# Nanobody mutations against a Myxococcia cytochrome b5 domain protein

The nanobody covers a surface of helices and loops on a cytochrome b5 heme-binding domain-containing protein from Myxococcia. This surface spans the target's N-terminal helix and a neighbouring aromatic patch, with several lysines and arginines nearby.

Target sequence: MGLRRFVSRMLGKKERRAASLPEAEDRDYALAEIAALDGSDPAKPLLIAIKGYVYDVTWGRDFYGPGGPYGMFAGKDCTRALAKMSFDPADFTGSLDGLDRDELDRLEEWIETFEGKYRRVGRLLGAAGEAGSPPTAR

Starting nanobody: QLQLVESGGGLVQAGGSLRLSCTASGSVDLMGWFRQGPGKEREFVASIDTFFGVTYYADSVKGRFTISRDNAKNTLYLQMNSLKSEDTAVYYCAALEDPSNPNDDTHWGKGTRVTVSS

All structures and outcomes here come from computation, with nothing measured experimentally. Each candidate is made from and compared with the parent, the best design so far. Numbering is sequential along each chain and follows no antibody scheme.

## F51M+F52I+N103Y

F51M+F52I+N103Y is predicted to be damaging. In the parent, binder Phe51 rests on target Trp110, while binder Phe52 lies among target Tyr70, Phe73, Leu82, Met85, Phe87 and Trp110. Binder Asn103 only grazes target Lys14. The candidate cannot be placed reliably, so the loss of two rings is only a plausible cause.

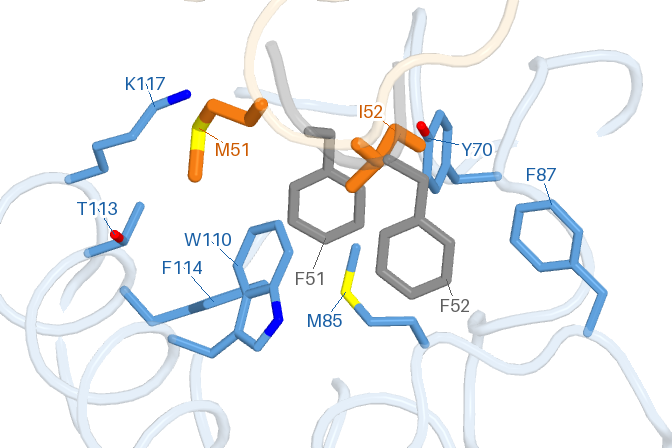
F52I and F51M are overlaid on the parent's pose near target Tyr70, Phe87 and Trp110, with old side chains gray, new ones orange and target residues blue. The close-ups each come from a single predicted structure, whose polar contacts are dashed; some don't hold up in repeat predictions, and the text doesn't count them.

## T50Y+F52N+G53W

T50Y+F52N+G53W ranks lower than the parent. Binder Thr50 and Gly53 have no lasting target contacts, and the candidate's binding mode is uncertain. A polar asparagine probably suits the hydrophobic surroundings of binder Phe52 poorly, though the two added rings could also crowd the loop.

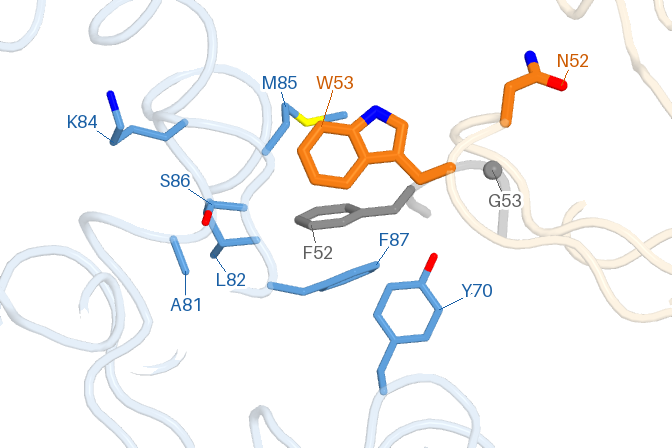
F52N and G53W are superimposed on the parent's pose beside target Tyr70, Leu82, Met85 and Phe87.

## D29I+F52I+P102A

D29I+F52I+P102A is expected to hurt. It removes the charge that pairs binder Asp29 with target Lys117, the ring of binder Phe52, and binder Pro102, which leans on target Trp59. No dependable pose emerges, and any of these losses could be responsible.

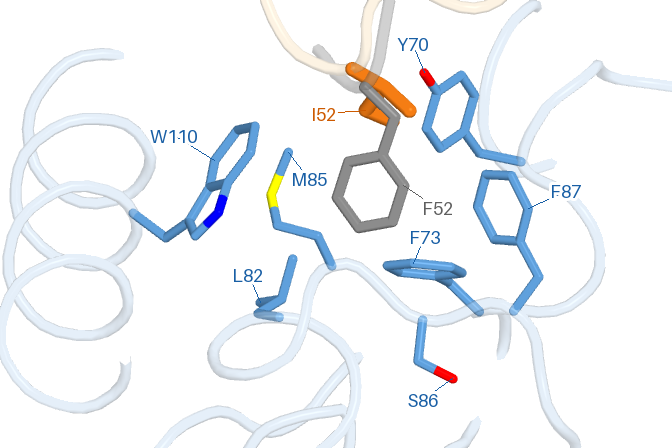
F52I is laid onto the parent's pose among target Tyr70, Phe73, Phe87 and Trp110.

## F51W+D104W+T106D

Predicted binding is weaker with F51W+D104W+T106D. In the parent, binder Phe51 touches target Trp110, binder Asp104 has a backbone hydrogen bond with target Arg9, and binder Thr106 both packs against target Met10 and hydrogen-bonds to its backbone. The new arrangement is unresolved, but the tryptophans may be too bulky, or aspartate a poor neighbour for methionine.

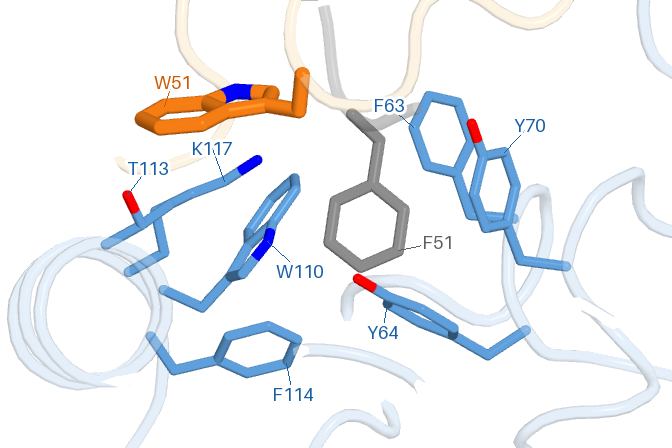
F51W appears on the parent's pose with target Tyr64, Tyr70, Trp110 and Phe114.

## L30V+P99Y+D105E

L30V+P99Y+D105E is predicted to be highly advantageous, and this candidate becomes the parent. Binder Tyr99 keeps proline's contacts with target Phe6 and Phe63, adds target Arg9 and Asp62, and forms a backbone hydrogen bond with that arginine. Binder Val30 touches target Phe6 and Phe63, where leucine touches Phe6 and Met10.

Binder Glu105 gives up aspartate's salt bridge to target Lys14, and binder Asp104 loses its bond to target Arg9. Broader packing around the target's phenylalanines may outweigh these losses, although no single mutation can take the credit.

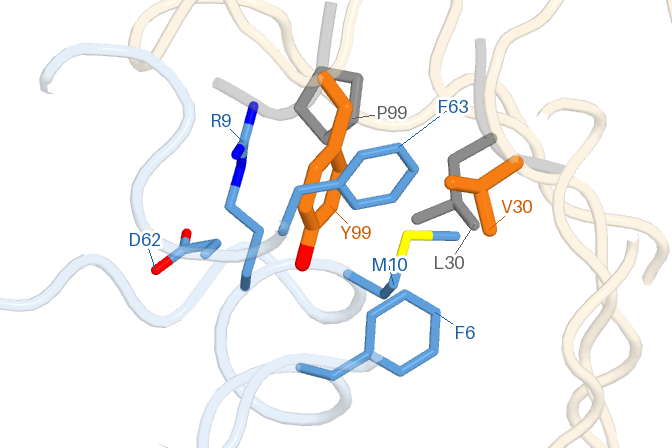
P99Y and L30V are shown with target Phe6, Arg9, Met10, Asp62 and Phe63.

## V30F+V54I+Y99F

V30F+V54I+Y99F ranks below the new parent. Binder Phe30 gains target Pro69, while binder Ile54 loses it. Binder Phe99 keeps target Phe63 and reaches Tyr70, but leaves target Phe6, Arg9 and Asp62. Binder Phe51 also loses target Tyr64 and Tyr70, suggesting that the mutations together disturb the central packing.

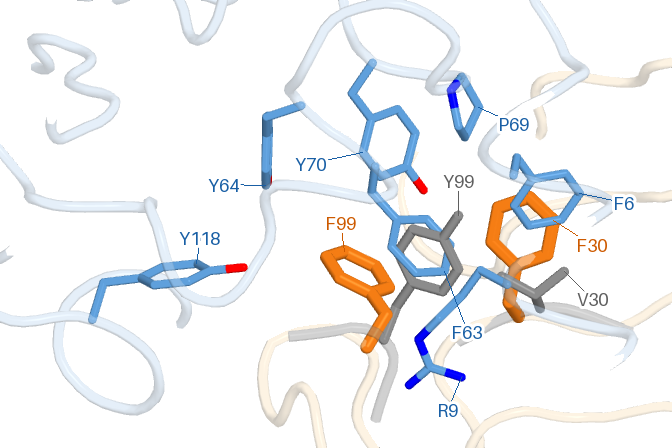
Y99F and V30F appear beside target Phe6, Phe63, Pro69 and Tyr70.

## L96F+S100K

L96F+S100K is predicted to be strongly deleterious. The parent's Leu96 lies against target Arg9 and Met10, and its Ser100 against target Tyr118. The model cannot settle on a pose, but phenylalanine may crowd the helix, and the new lysine may be repelled by target Lys117.

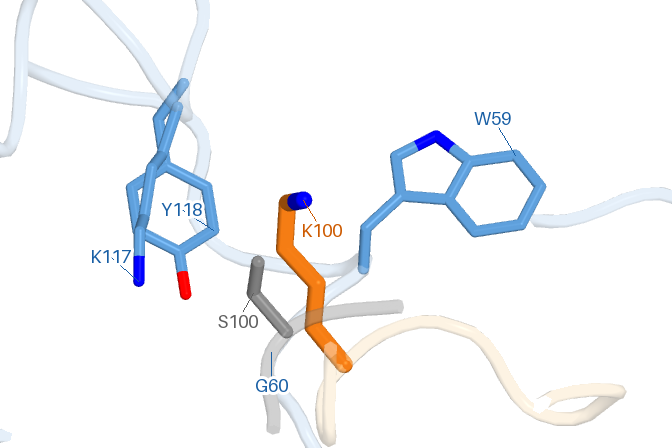
S100K is drawn with target Trp59, Gly60, Lys117 and Tyr118.

## F51V+G53K+A94Q

Predicted binding is far weaker for F51V+G53K+A94Q. In this parent, binder Phe51 is surrounded by target Tyr64, Tyr70, Phe73, Leu82, Trp110 and Phe114, whereas binder Gly53 and Ala94 merely brush the target. Valine is probably too small for that pocket, though there is no trustworthy pose to check this against.

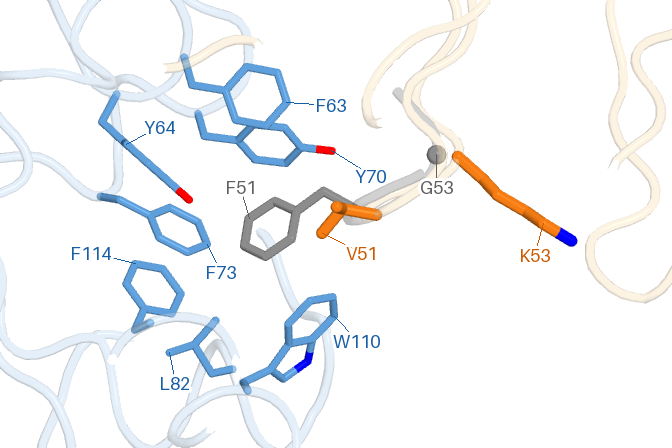
F51V and G53K are overlaid on the parent's pose near target Tyr64, Tyr70, Phe73 and Trp110.

## F51M+D98W

F51M+D98W is predicted to be deleterious. Binder Met51 retains much of the pocket but misses target Phe73 and Leu82. Binder Trp98 rests against target Lys117 in place of aspartate's salt bridge. The nanobody also shifts, its Phe34 moving from target Met10 and Leu11 to Leu3 and Phe6. Both looser packing and the lost charge pair may contribute.

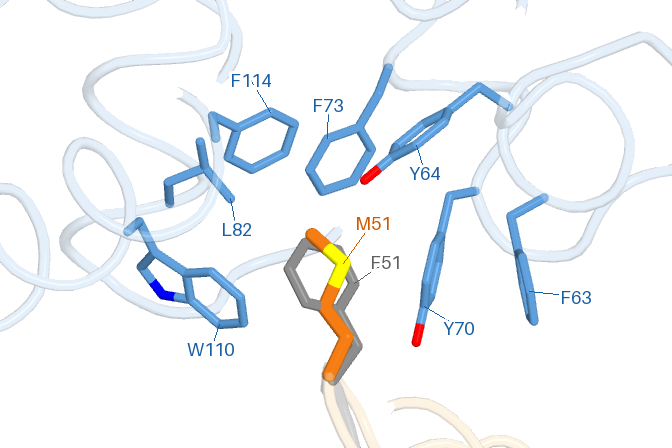
F51M is shown among target Tyr64, Phe73, Leu82, Trp110 and Phe114.

## D49V+Y99V+P102F

The candidate with D49V+Y99V+P102F ranks lower. Binder Val49 adds contacts with target Leu3 and Pro69 but lacks aspartate's hydrogen bond to target Tyr70. Binder Val99 keeps the backbone bond to target Arg9 while no longer packing against it or target Asp62. Binder Phe102 gains target Leu21, and binder Phe51 loses target Tyr64 and Phe73. The added hydrophobic contacts apparently fail to compensate.

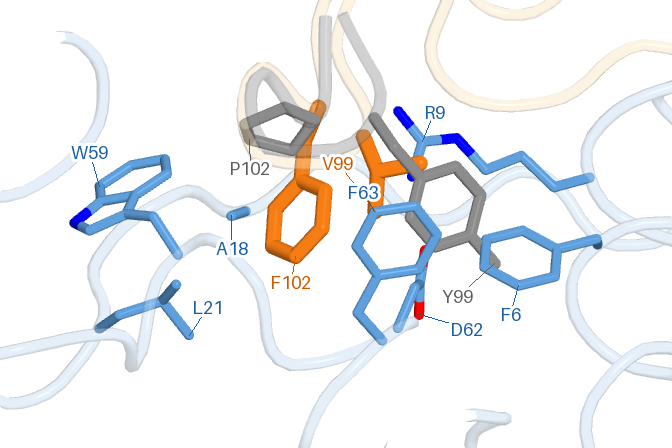
Y99V and P102F are drawn with target Phe6, Arg9, Leu21, Trp59 and Phe63.

## L96G+N103D

L96G+N103D is expected to help greatly, and both mutations pass into the parent. Binder Asp103 forms a salt bridge with target Arg17, whereas asparagine only skims target Lys14. Binder Gly96 gives up leucine's contacts with target Arg9 and Met10, yet binder Val30, Tyr56 and Pro102 gain target Met10, Phe6 and Ala18, respectively. The benefit could come from the charge pair, from glycine letting the loop settle, or from both.

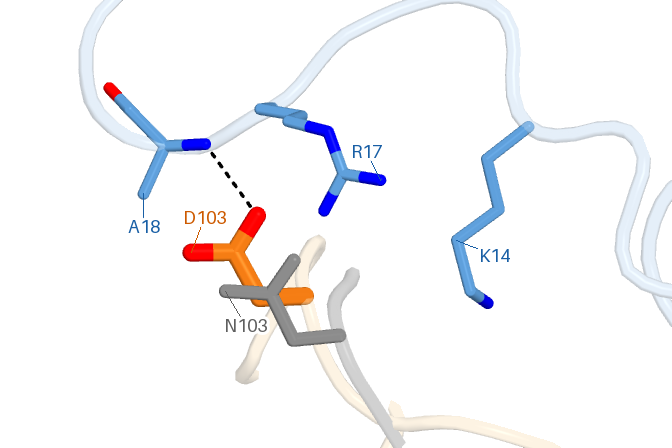
N103D appears with target Lys14, Arg17 and Ala18.

## S47R+P102L+D103K

S47R+P102L+D103K is predicted to be severely damaging. The parent's Pro102 nestles among target Arg17, Ala18, Leu21 and Trp59, its Asp103 pairs with that arginine, and its Ser47 grazes target Phe6. None of the replacements holds a contact, and the pose shifts, separating binder Val30 from target Phe6 and Met10. Adding positive charge against a basic surface is a likely contributor.

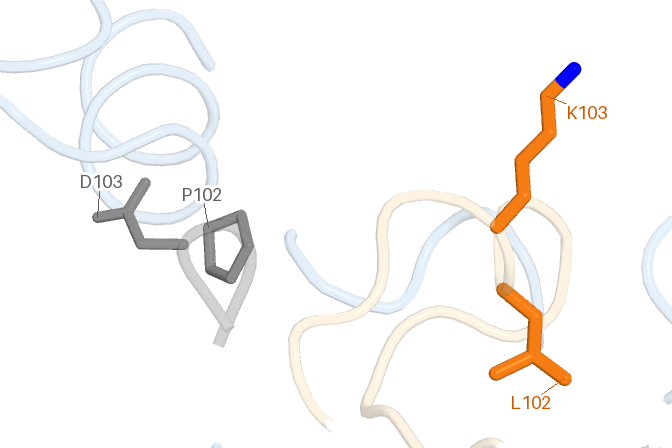
P102L and D103K are shown with the parent laid onto the candidate's pose and no target residue near enough to draw.

## V30G+V54I

V30G+V54I ranks far lower. In the parent, binder Val30 bridges target Phe6, Met10 and Phe63, and binder Val54 meets target Pro69, Tyr70 and Phe87. The candidate has no convincing pose. Glycine plausibly leaves a cavity, but V54I, present in an earlier lower-ranked candidate, may share the blame.

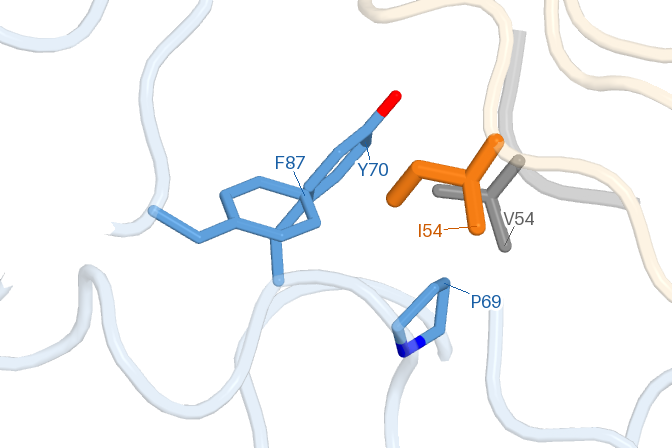
V54I is shown beside target Pro69, Tyr70 and Phe87.

## F51I+D103I

F51I+D103I is expected to hurt badly. It removes the ring of binder Phe51 from its aromatic pocket and the charge that pairs binder Asp103 with target Arg17. Either loss could explain the outcome, and the modelled complex is too uncertain to reveal new contacts.

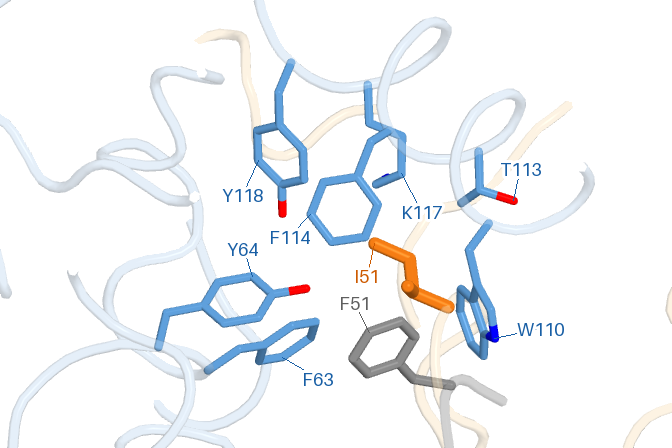
F51I is drawn with target Phe63, Tyr64, Trp110 and Phe114.

## V54L+Y99D

With V54L+Y99D, predicted binding is much weaker. Binder Leu54 keeps valine's partners. Binder Asp99 trades tyrosine's packing against target Phe6, Asp62 and Phe63 for a salt bridge to target Arg9 and backbone hydrogen bonds with target Arg5 and Arg9. The pose shifts: binder Glu97 pairs with target Lys117, but binder Val30 loses target Met10 and Phe63. Here, new salt bridges seem unable to replace hydrophobic packing.

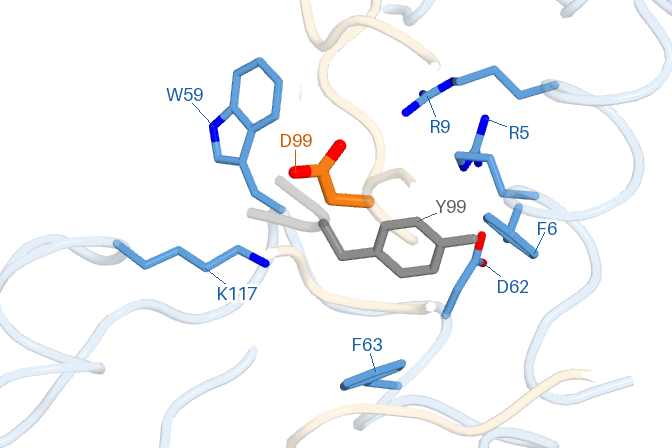
Y99D appears among target Arg5, Phe6, Arg9, Asp62 and Phe63.

## L30V+L96G+P99Y+N103D+D105E

The best design overall carries L30V+P99Y+D105E and L96G+N103D. It ranks far above the starting nanobody, and its interface is predicted with moderate confidence.

Final nanobody: QLQLVESGGGLVQAGGSLRLSCTASGSVDVMGWFRQGPGKEREFVASIDTFFGVTYYADSVKGRFTISRDNAKNTLYLQMNSLKSEDTAVYYCAAGEDYSNPDDETHWGKGTRVTVSS

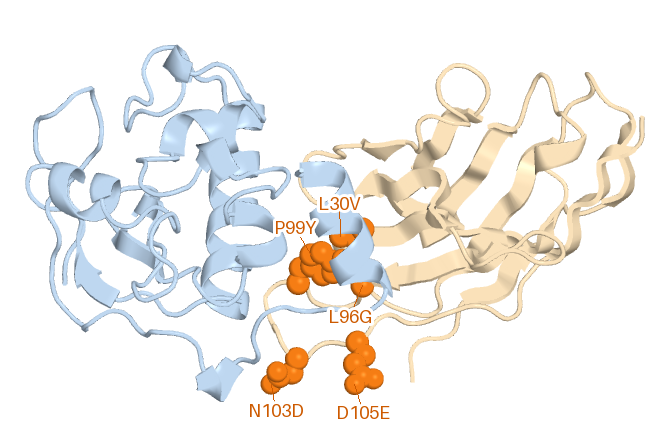
The whole final complex shows the target in pale blue and the binder in pale orange, with side chains that differ from the start as orange spheres.

## What the target wants from a binder

The predictions favor a hydrophobic centre, with binder Phe51 and Phe52 filling the aromatic patch around target Tyr70 and Trp110, and binder Asp49 hydrogen-bonding to that tyrosine. They also favor a compact valine at binder position 30 and tyrosine at 99, covering target Phe6 and Phe63. Binder Phe34, Phe44 and Trp108 line the target's N-terminal helix, although no candidate tests them.

At the rim, the favored design sets acids against bases: binder Asp29 and Asp98 against target Lys117, and binder Asp103 against target Arg17. Its long loop carries glycine at 96 and proline at 102, the latter resting on target Trp59.

Because every candidate combines mutations, these preferences remain inferences. The predictions argue against replacing binder Phe51 or Phe52, adding bulk at 96, placing positive charge near the basic rim, and trading central packing for extra salt bridges.